Nanobody substitutions against a Penicillium death domain-containing protein

The nanobody covered a patch of helices and loops on a death domain-containing protein from Penicillium. Its framework and CDR3 lay along a helix of mixed polar and nonpolar residues, CDR2 met the loop that follows, and CDR3 also reached a loop bearing charged side chains. All structures and binding effects here were computed, and only experiments could confirm them.

Target sequence, possibly a single domain: MRVIIHQKPPQEDWFAQFPNFKRNPNAKVSDEFQRLGKQRNWRPWGPAWSKYWYGCMDAEYERLIGNRDTSLVTWQQMCAKLGLDANLDSIRKCKKEISRVHVNIVDLIDYWETDQRPRFFKSRRALARNLKTGMRFPLQIAKQNKVIRALLGEAF

Starting nanobody: QVQLVESGGGVVQPGRSLRLSCAASGSTSRIKTMGWYRQAPGKQRELVASISIVKGKTNYADSVKGRFTISRDNSKNTMYLQMNSLKPEDTAVYYCYAIYRLSSDSRYAFGNFYWGQGTQVTVSS

Predicted starting complex, target first:
Amino acid sequence: MRVIIHQKPPQEDWFAQFPNFKRNPNAKVSDEFQRLGKQRNWRPWGPAWSKYWYGCMDAEYERLIGNRDTSLVTWQQMCAKLGLDANLDSIRKCKKEISRVHVNIVDLIDYWETDQRPRFFKSRRALARNLKTGMRFPLQIAKQNKVIRALLGEAF
Amino acid sequence: QVQLVESGGGVVQPGRSLRLSCAASGSTSRIKTMGWYRQAPGKQRELVASISIVKGKTNYADSVKGRFTISRDNSKNTMYLQMNSLKPEDTAVYYCYAIYRLSSDSRYAFGNFYWGQGTQVTVSS
């Protein structure tokens, strides 16, 4: 269950493991990660950066969406988030509708708790061009979750 | 941005009725759908009923059709669930929800789910 009103639910803060770093909860998670990486002198896209990026995205996905890809309500919530019919009565129907949407999953996470929306792309090809120059959600996490797999389409 | 407060839950005998209320406050002008989910112990949360704000179209789970009626008071930003002929299997925490439109362009608008805290309904003799 999630309650998204005016404050984040009480839960783990992945950034808390870094005692000299204070996350700004009003900033995008991806921007806060980049700020942390600069503080720690991690080489961009290097081994440390990539390890912690995986950890950050894994923790944020679990906090926001959860690993309940067998729960119909989780799929219905994703449909609503994406502007699709939230009243579909099966996961198969939800998966079909979600597979038609092209969105950068990092953007979806960054805007999940806000009243702002991520950019939707007209095609899978347009999304792919965006991914070349931006931050990309870790594929290892994507392989483990059917909701994320539906968002990626046939990408893996 | 939106707060949802449920009321009207309680303990009742089978065959009796309850009326649940959900008051919405905050930035309510972008609410496109309201409704109810319920979650019984050990079960997944399931949709019970919904109502489209613009067209008033209702939708019901098969298990409650003919017994439950969802309605909305447009002037009060309040939604109701009239639950008649209650059965023990209706025992659950009932959650009011709203789908909040994120964009003025309704053709392409995202919707966020907003949840209330839940109200317990217990049907037992």

Numbering runs sequentially along each chain, with no antibody scheme. Each step was made from the best design so far, called the reference, and compared with it.

Step 1 made Phe110Met in CDR3, and predicted affinity rose sharply. Like the phenylalanine, the methionine lay against target Lys81, Leu82, Arg117, Pro118 and Phe120, but the binder shifted and its Ala109 reached target Gly83. A flexible hydrophobic chain may have fitted between helix and loop more easily than a rigid ring. This variant became the reference.

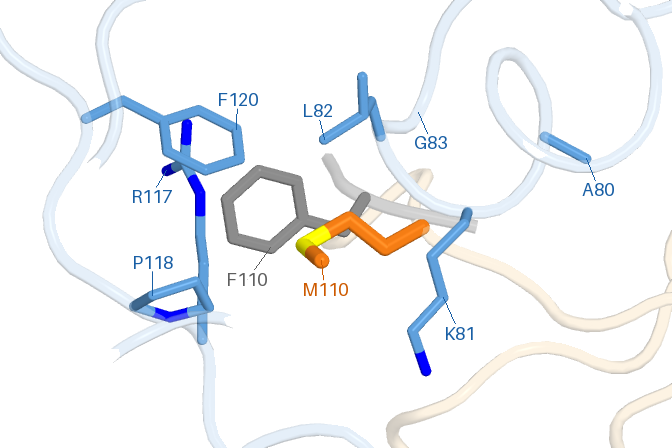
Phe110Met, with the old side chain gray, the new one orange and target residues, including Lys81, Arg117 and Phe120, blue. Only one of the repeated predictions is pictured each time, with dashes for its possible hydrogen bonds; a bond that most other predictions lack is treated as absent in the text.

Step 2, Tyr108Gly in CDR3, was predicted to be beneficial. The tyrosine had leaned on target Arg117, whereas glycine made no lasting contact. The binder moved again: its Ser104 gained hydrogen bonds to the backbone of target Asp115 and Arg117, and its Met110 exchanged target Pro118 for Gly83. Removing the ring perhaps let CDR3 settle against the target loop. Gly108 was carried forward with Met110.

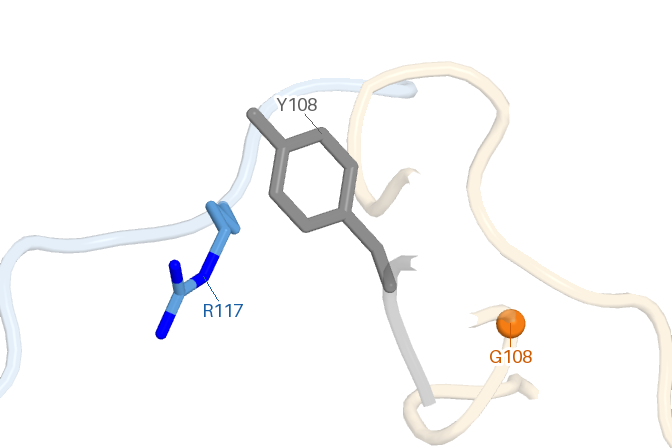
Tyr108Gly beside target Arg117.

With Leu102Arg in CDR3, step 3 scored far below the reference. Leucine had rested against target Asp115. Arginine might seem a natural partner for that acid, but the variant could not be placed reliably on the target, leaving no contacts to explain the drop.

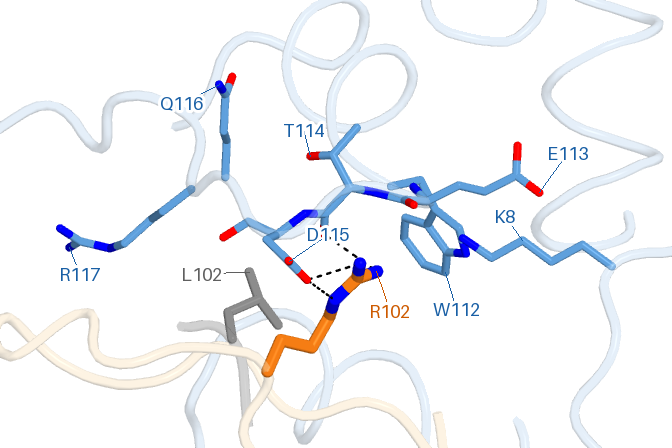
Leu102Arg near target Trp112, Asp115 and Gln116.

Step 4 combined Arg30Leu in CDR1 with Ala109Arg and Tyr114Thr in CDR3, and predicted affinity fell steeply. In the reference, Arg30 formed a salt bridge with target Asp115, Ala109 grazed target Ala80 and Gly83, and Tyr114 touched target Val3. No dependable complex emerged. Loss of the charge pair or crowding at position 109 could have contributed, but the effects were not separated.

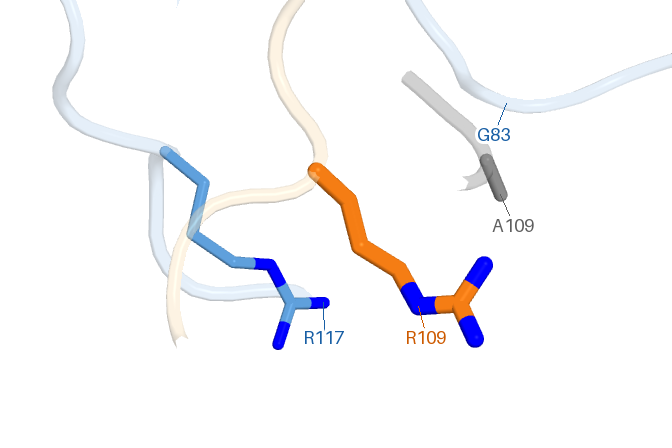
Ala109Arg, laid onto the reference pose, with target Gly83 and Arg117.

The CDR3 substitutions of step 5, Ile99Thr, Phe113Leu and Tyr114Asn, were together predicted to be strongly deleterious. Binder Phe113 had covered target Gln76, Gln77, Ala80 and Ala86, while Ile99 met target Ala80 and Tyr114 met target Val3. The variant's placement was uncertain, possibly because smaller or more polar side chains offered too little packing surface.

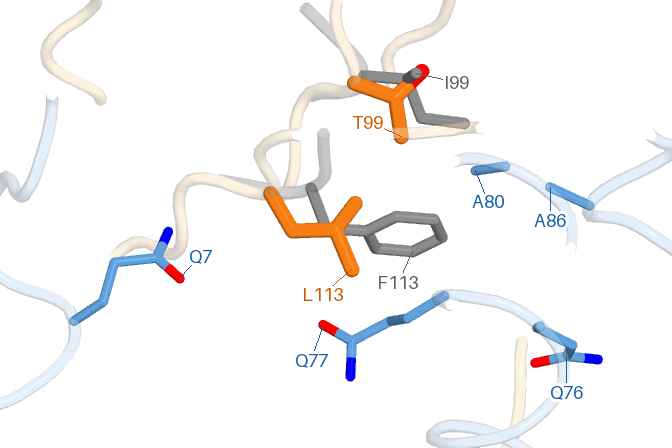
Phe113Leu and Ile99Thr, overlaid on the reference pose, near target Gln76, Gln77, Ala80 and Ala86.

Step 6 introduced Arg30Pro in CDR1 with Ser104Leu and Tyr114Phe in CDR3, and scored far below the reference. Proline gave up the salt bridge to target Asp115. Leu104 touched target Asp115 and Gln116 and bonded to Asp115 through its backbone, but lacked the hydroxyl with which serine had engaged that loop. Phe114 met target Arg2 in place of Val3. As the binder shifted, it also lost the Gly111 backbone bond to target Lys81, the Met110 contact with target Gly83 and the Phe113 contact with target Gln76, suggesting a disturbance well beyond the substituted sites.

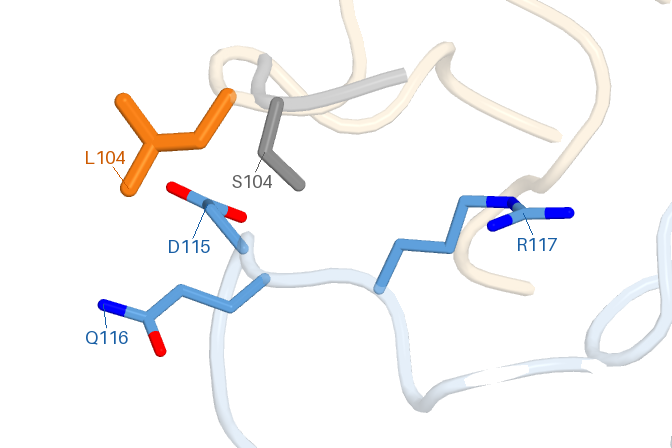
Ser104Leu with target Asp115, Gln116 and Arg117.

In step 7, Arg30Asp in CDR1, Asn59Leu in CDR2 and Ile99Pro in CDR3 brought a large fall in predicted affinity. The original residues had contacted target Asp115, Asn87 and Ala80, respectively, and no trustworthy arrangement was found for their replacements. Aspartate might have repelled target Asp115, and proline might have distorted the base of CDR3.

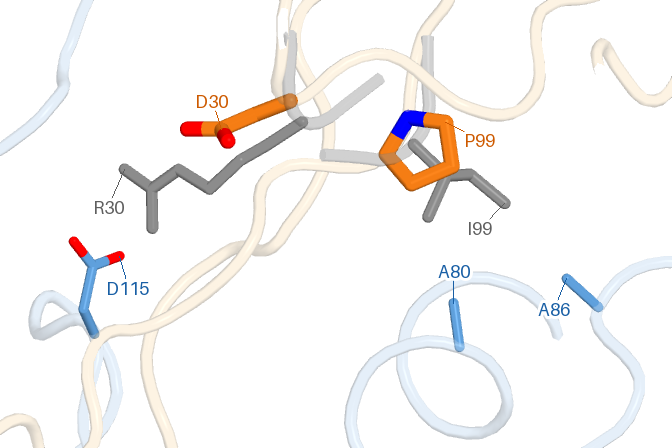
Ile99Pro and Arg30Asp, superimposed on the reference pose, with target Ala80, Ala86 and Asp115.

Step 8, Asn112Asp alone in CDR3, was predicted to be highly deleterious. Asparagine had hydrogen-bonded to target Lys81. Aspartate could in principle pair with that lysine, yet the binder took up no well-defined position, and the contacts did not reveal why.

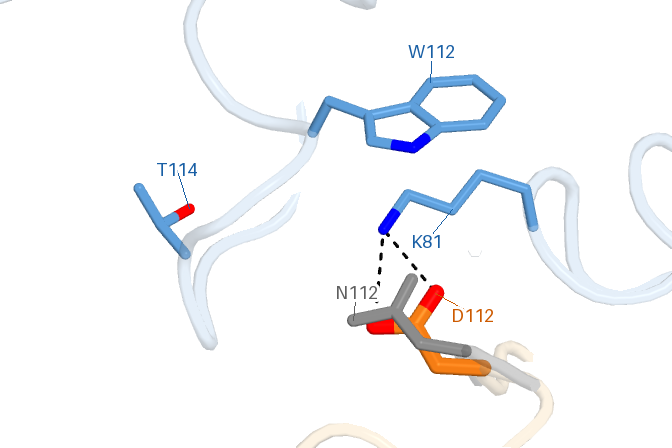
Asn112Asp with target Lys81, Trp112 and Thr114.

Step 9 joined Ser50Gly in CDR2 to Asp105Asn and Asn112Ser in CDR3, and predicted affinity fell a long way. Binder Ser50 and Asn112 had hydrogen-bonded to target Asn87 and Lys81, respectively, while Asp105 only brushed target Arg117. The new complex was too uncertain to read, although glycine's missing hydroxyl and serine's shorter reach could have cost both bonds.

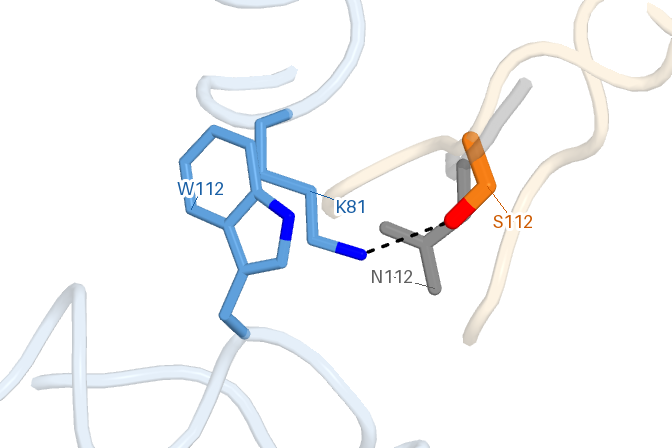
Asn112Ser beside target Lys81 and Trp112.

Ser50His in CDR2, with Met110Val and Phe113Gln in CDR3, put step 10 far below the reference. These replaced the hydrogen-bond partner of target Asn87, the methionine against target Gly83, Arg117 and Phe120, and the ring over the target helix. No reliable binding mode remained. Histidine may have been too bulky, valine too short or glutamine too polar.

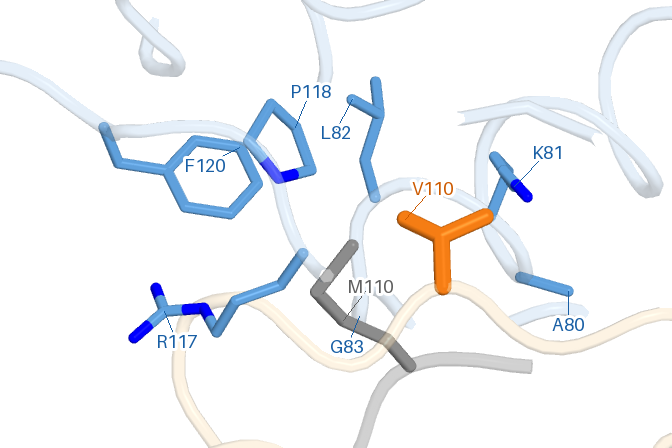
Met110Val, laid onto the reference pose, among target residues including Gly83, Arg117 and Phe120.

For Ala109Ser, Met110Phe and Phe113Met in CDR3, step 11 gave a steep fall in predicted affinity. The old side chains had spanned the target from Gln76 and Ala80 across to Phe120, and the new ones could not be located with confidence. Restoring Phe110 undid the substitution of step 1 and plausibly contributed, though the other changes may have mattered too.

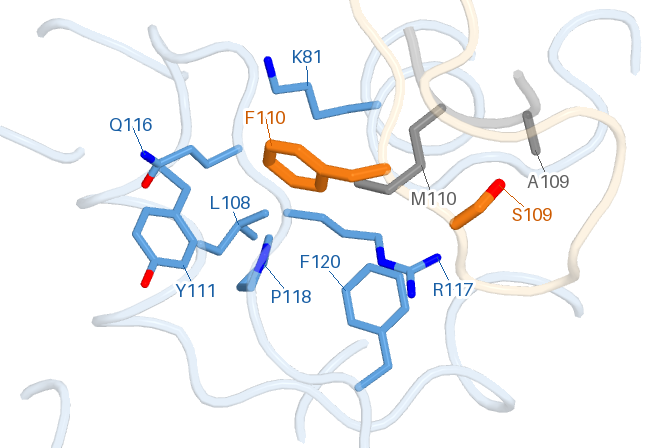
Met110Phe and Ala109Ser near target Lys81, Arg117, Pro118 and Phe120.

Step 12 combined Leu102Arg, Ala109Asn and Asn112Asp in CDR3, and scored above the reference. Arg102 kept leucine's contact with target Asp115 and added hydrogen bonds to the backbone of target Tyr111, Trp112 and Gln116, although it lay near the like charge of target Lys81. Binder Asp112 formed a salt bridge with that lysine in place of the earlier hydrogen bond. Asn109 rested on target Gly83, which alanine had only grazed, and binder Met110 moved from Gly83 back to target Pro118.

Leu102Arg and Asn112Asp had each been strongly deleterious in the predictions when made alone. Together, the acid may have offset the repulsion between arginine and lysine. That would not explain why the acid fared poorly by itself, and the part played by Asn109 was not isolated. All three substitutions entered the reference.

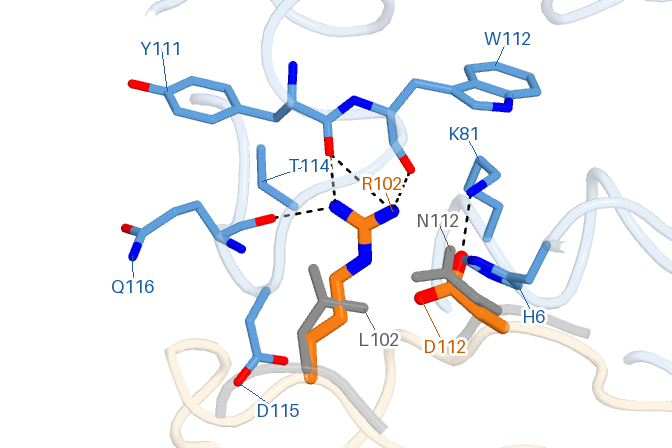
Leu102Arg and Asn112Asp with target Lys81, Tyr111, Trp112, Asp115 and Gln116.

After Gly111Ala in CDR3, step 13, predicted affinity fell. Alanine preserved glycine's backbone hydrogen bonds to target Ala80 and Lys81, but binder Leu47, Ser50 and Asn59 all lost contact with target Asn87. The added methyl group may have disturbed the fit at the helix end enough to loosen the adjoining loop. Glycine was retained.

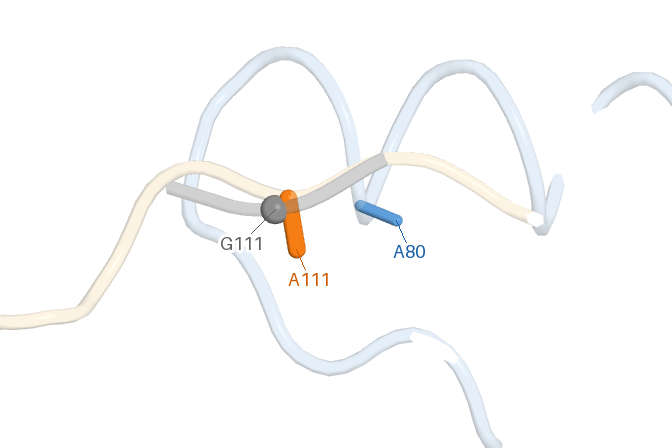
Gly111Ala next to target Ala80.

Step 14, Asn59Thr in CDR2 with Gly111Ala and Phe113Ile in CDR3, was predicted to be severely deleterious. Binder Asn59 had touched target Asn87, while Gly111 and Phe113 had engaged the target helix. The variant had no convincing placement. Since Gly111Ala alone had cost less, one or both of the branched replacements probably added to the loss.

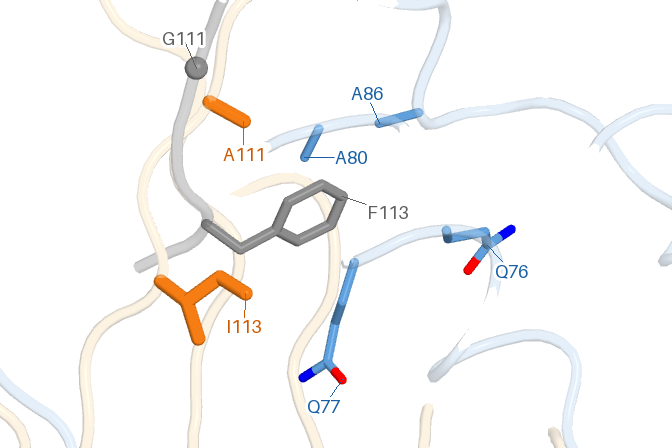
Phe113Ile and Gly111Ala, overlaid on the reference pose, with target Gln76, Gln77, Ala80 and Ala86.

Step 15 made Arg102Leu, Asn109Ser and Met110Phe in CDR3, and the variant scored far below the reference. Its position on the target was unresolved. Leucine could not supply arginine's side-chain hydrogen bonds to the target backbone, and the other substitutions altered the residues facing target Gly83, Arg117, Pro118 and Phe120. The result agreed with step 8, which also paired binder Leu102 with Asp112, and with step 1, but singled out no cause.

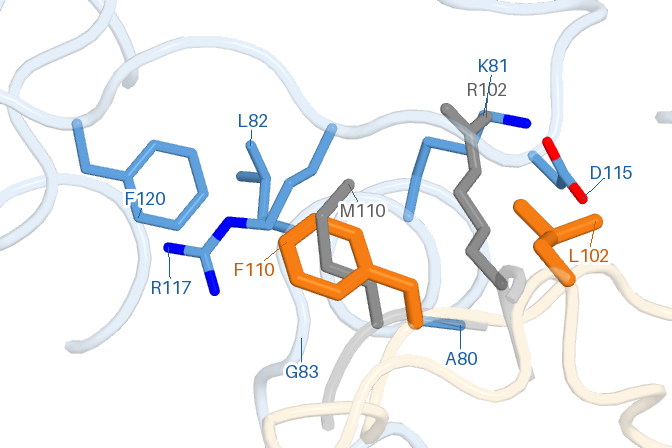
Met110Phe and Arg102Leu near target Lys81, Asp115, Arg117 and Phe120.

The best design overall came from step 12. It carried Leu102Arg, Tyr108Gly, Ala109Asn, Phe110Met and Asn112Asp, had a confidently modelled interface, and stood far above the start in predicted affinity.

Final nanobody: QVQLVESGGGVVQPGRSLRLSCAASGSTSRIKTMGWYRQAPGKQRELVASISIVKGKTNYADSVKGRFTISRDNSKNTMYLQMNSLKPEDTAVYYCYAIYRRSSDSRGNMGDFYWGQGTQVTVSS

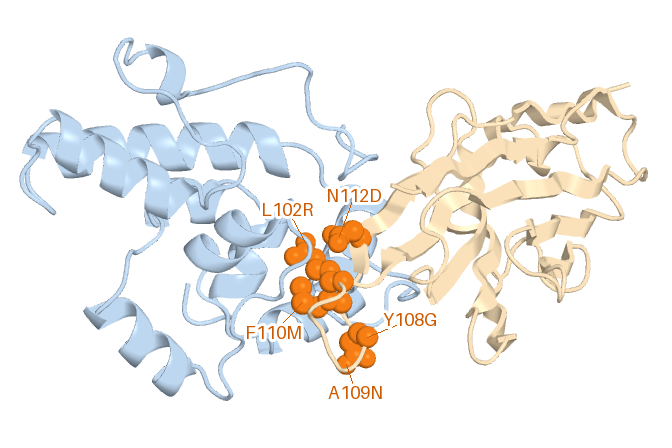
The whole final complex, with the target pale blue, the binder pale orange and side chains that differ from the start as orange spheres.

The predictions favored a binder that held both the target helix ending near Lys81 and the target loop around Asp115. On the helix, this meant an aromatic Phe113 beside a hydrophobic Ile99, and a glycine at 111 bonding through its backbone, supported by framework Tyr37 and Trp115, which were never varied. Binder Leu47, Ser50 and Asn59 gathered around target Asn87. Toward the Asp115 loop, the favored binder had flexible methionine at 110, glycine at 108, a small hydrogen-bonding serine at 104, and Arg30 and Asp105 paired with target Asp115 and Arg117, respectively. Arg102 and Asp112 were favored as a set with Asn109.

The predictions argued against phenylalanine at binder position 110, tyrosine at 108, alanine at 111, and introducing either Arg102 or Asp112 alone. Every variant that replaced binder Arg30, Ser50, Asn59, Ile99 or Phe113 also scored far lower, but those substitutions always came with others, so the case for each individual residue was less certain.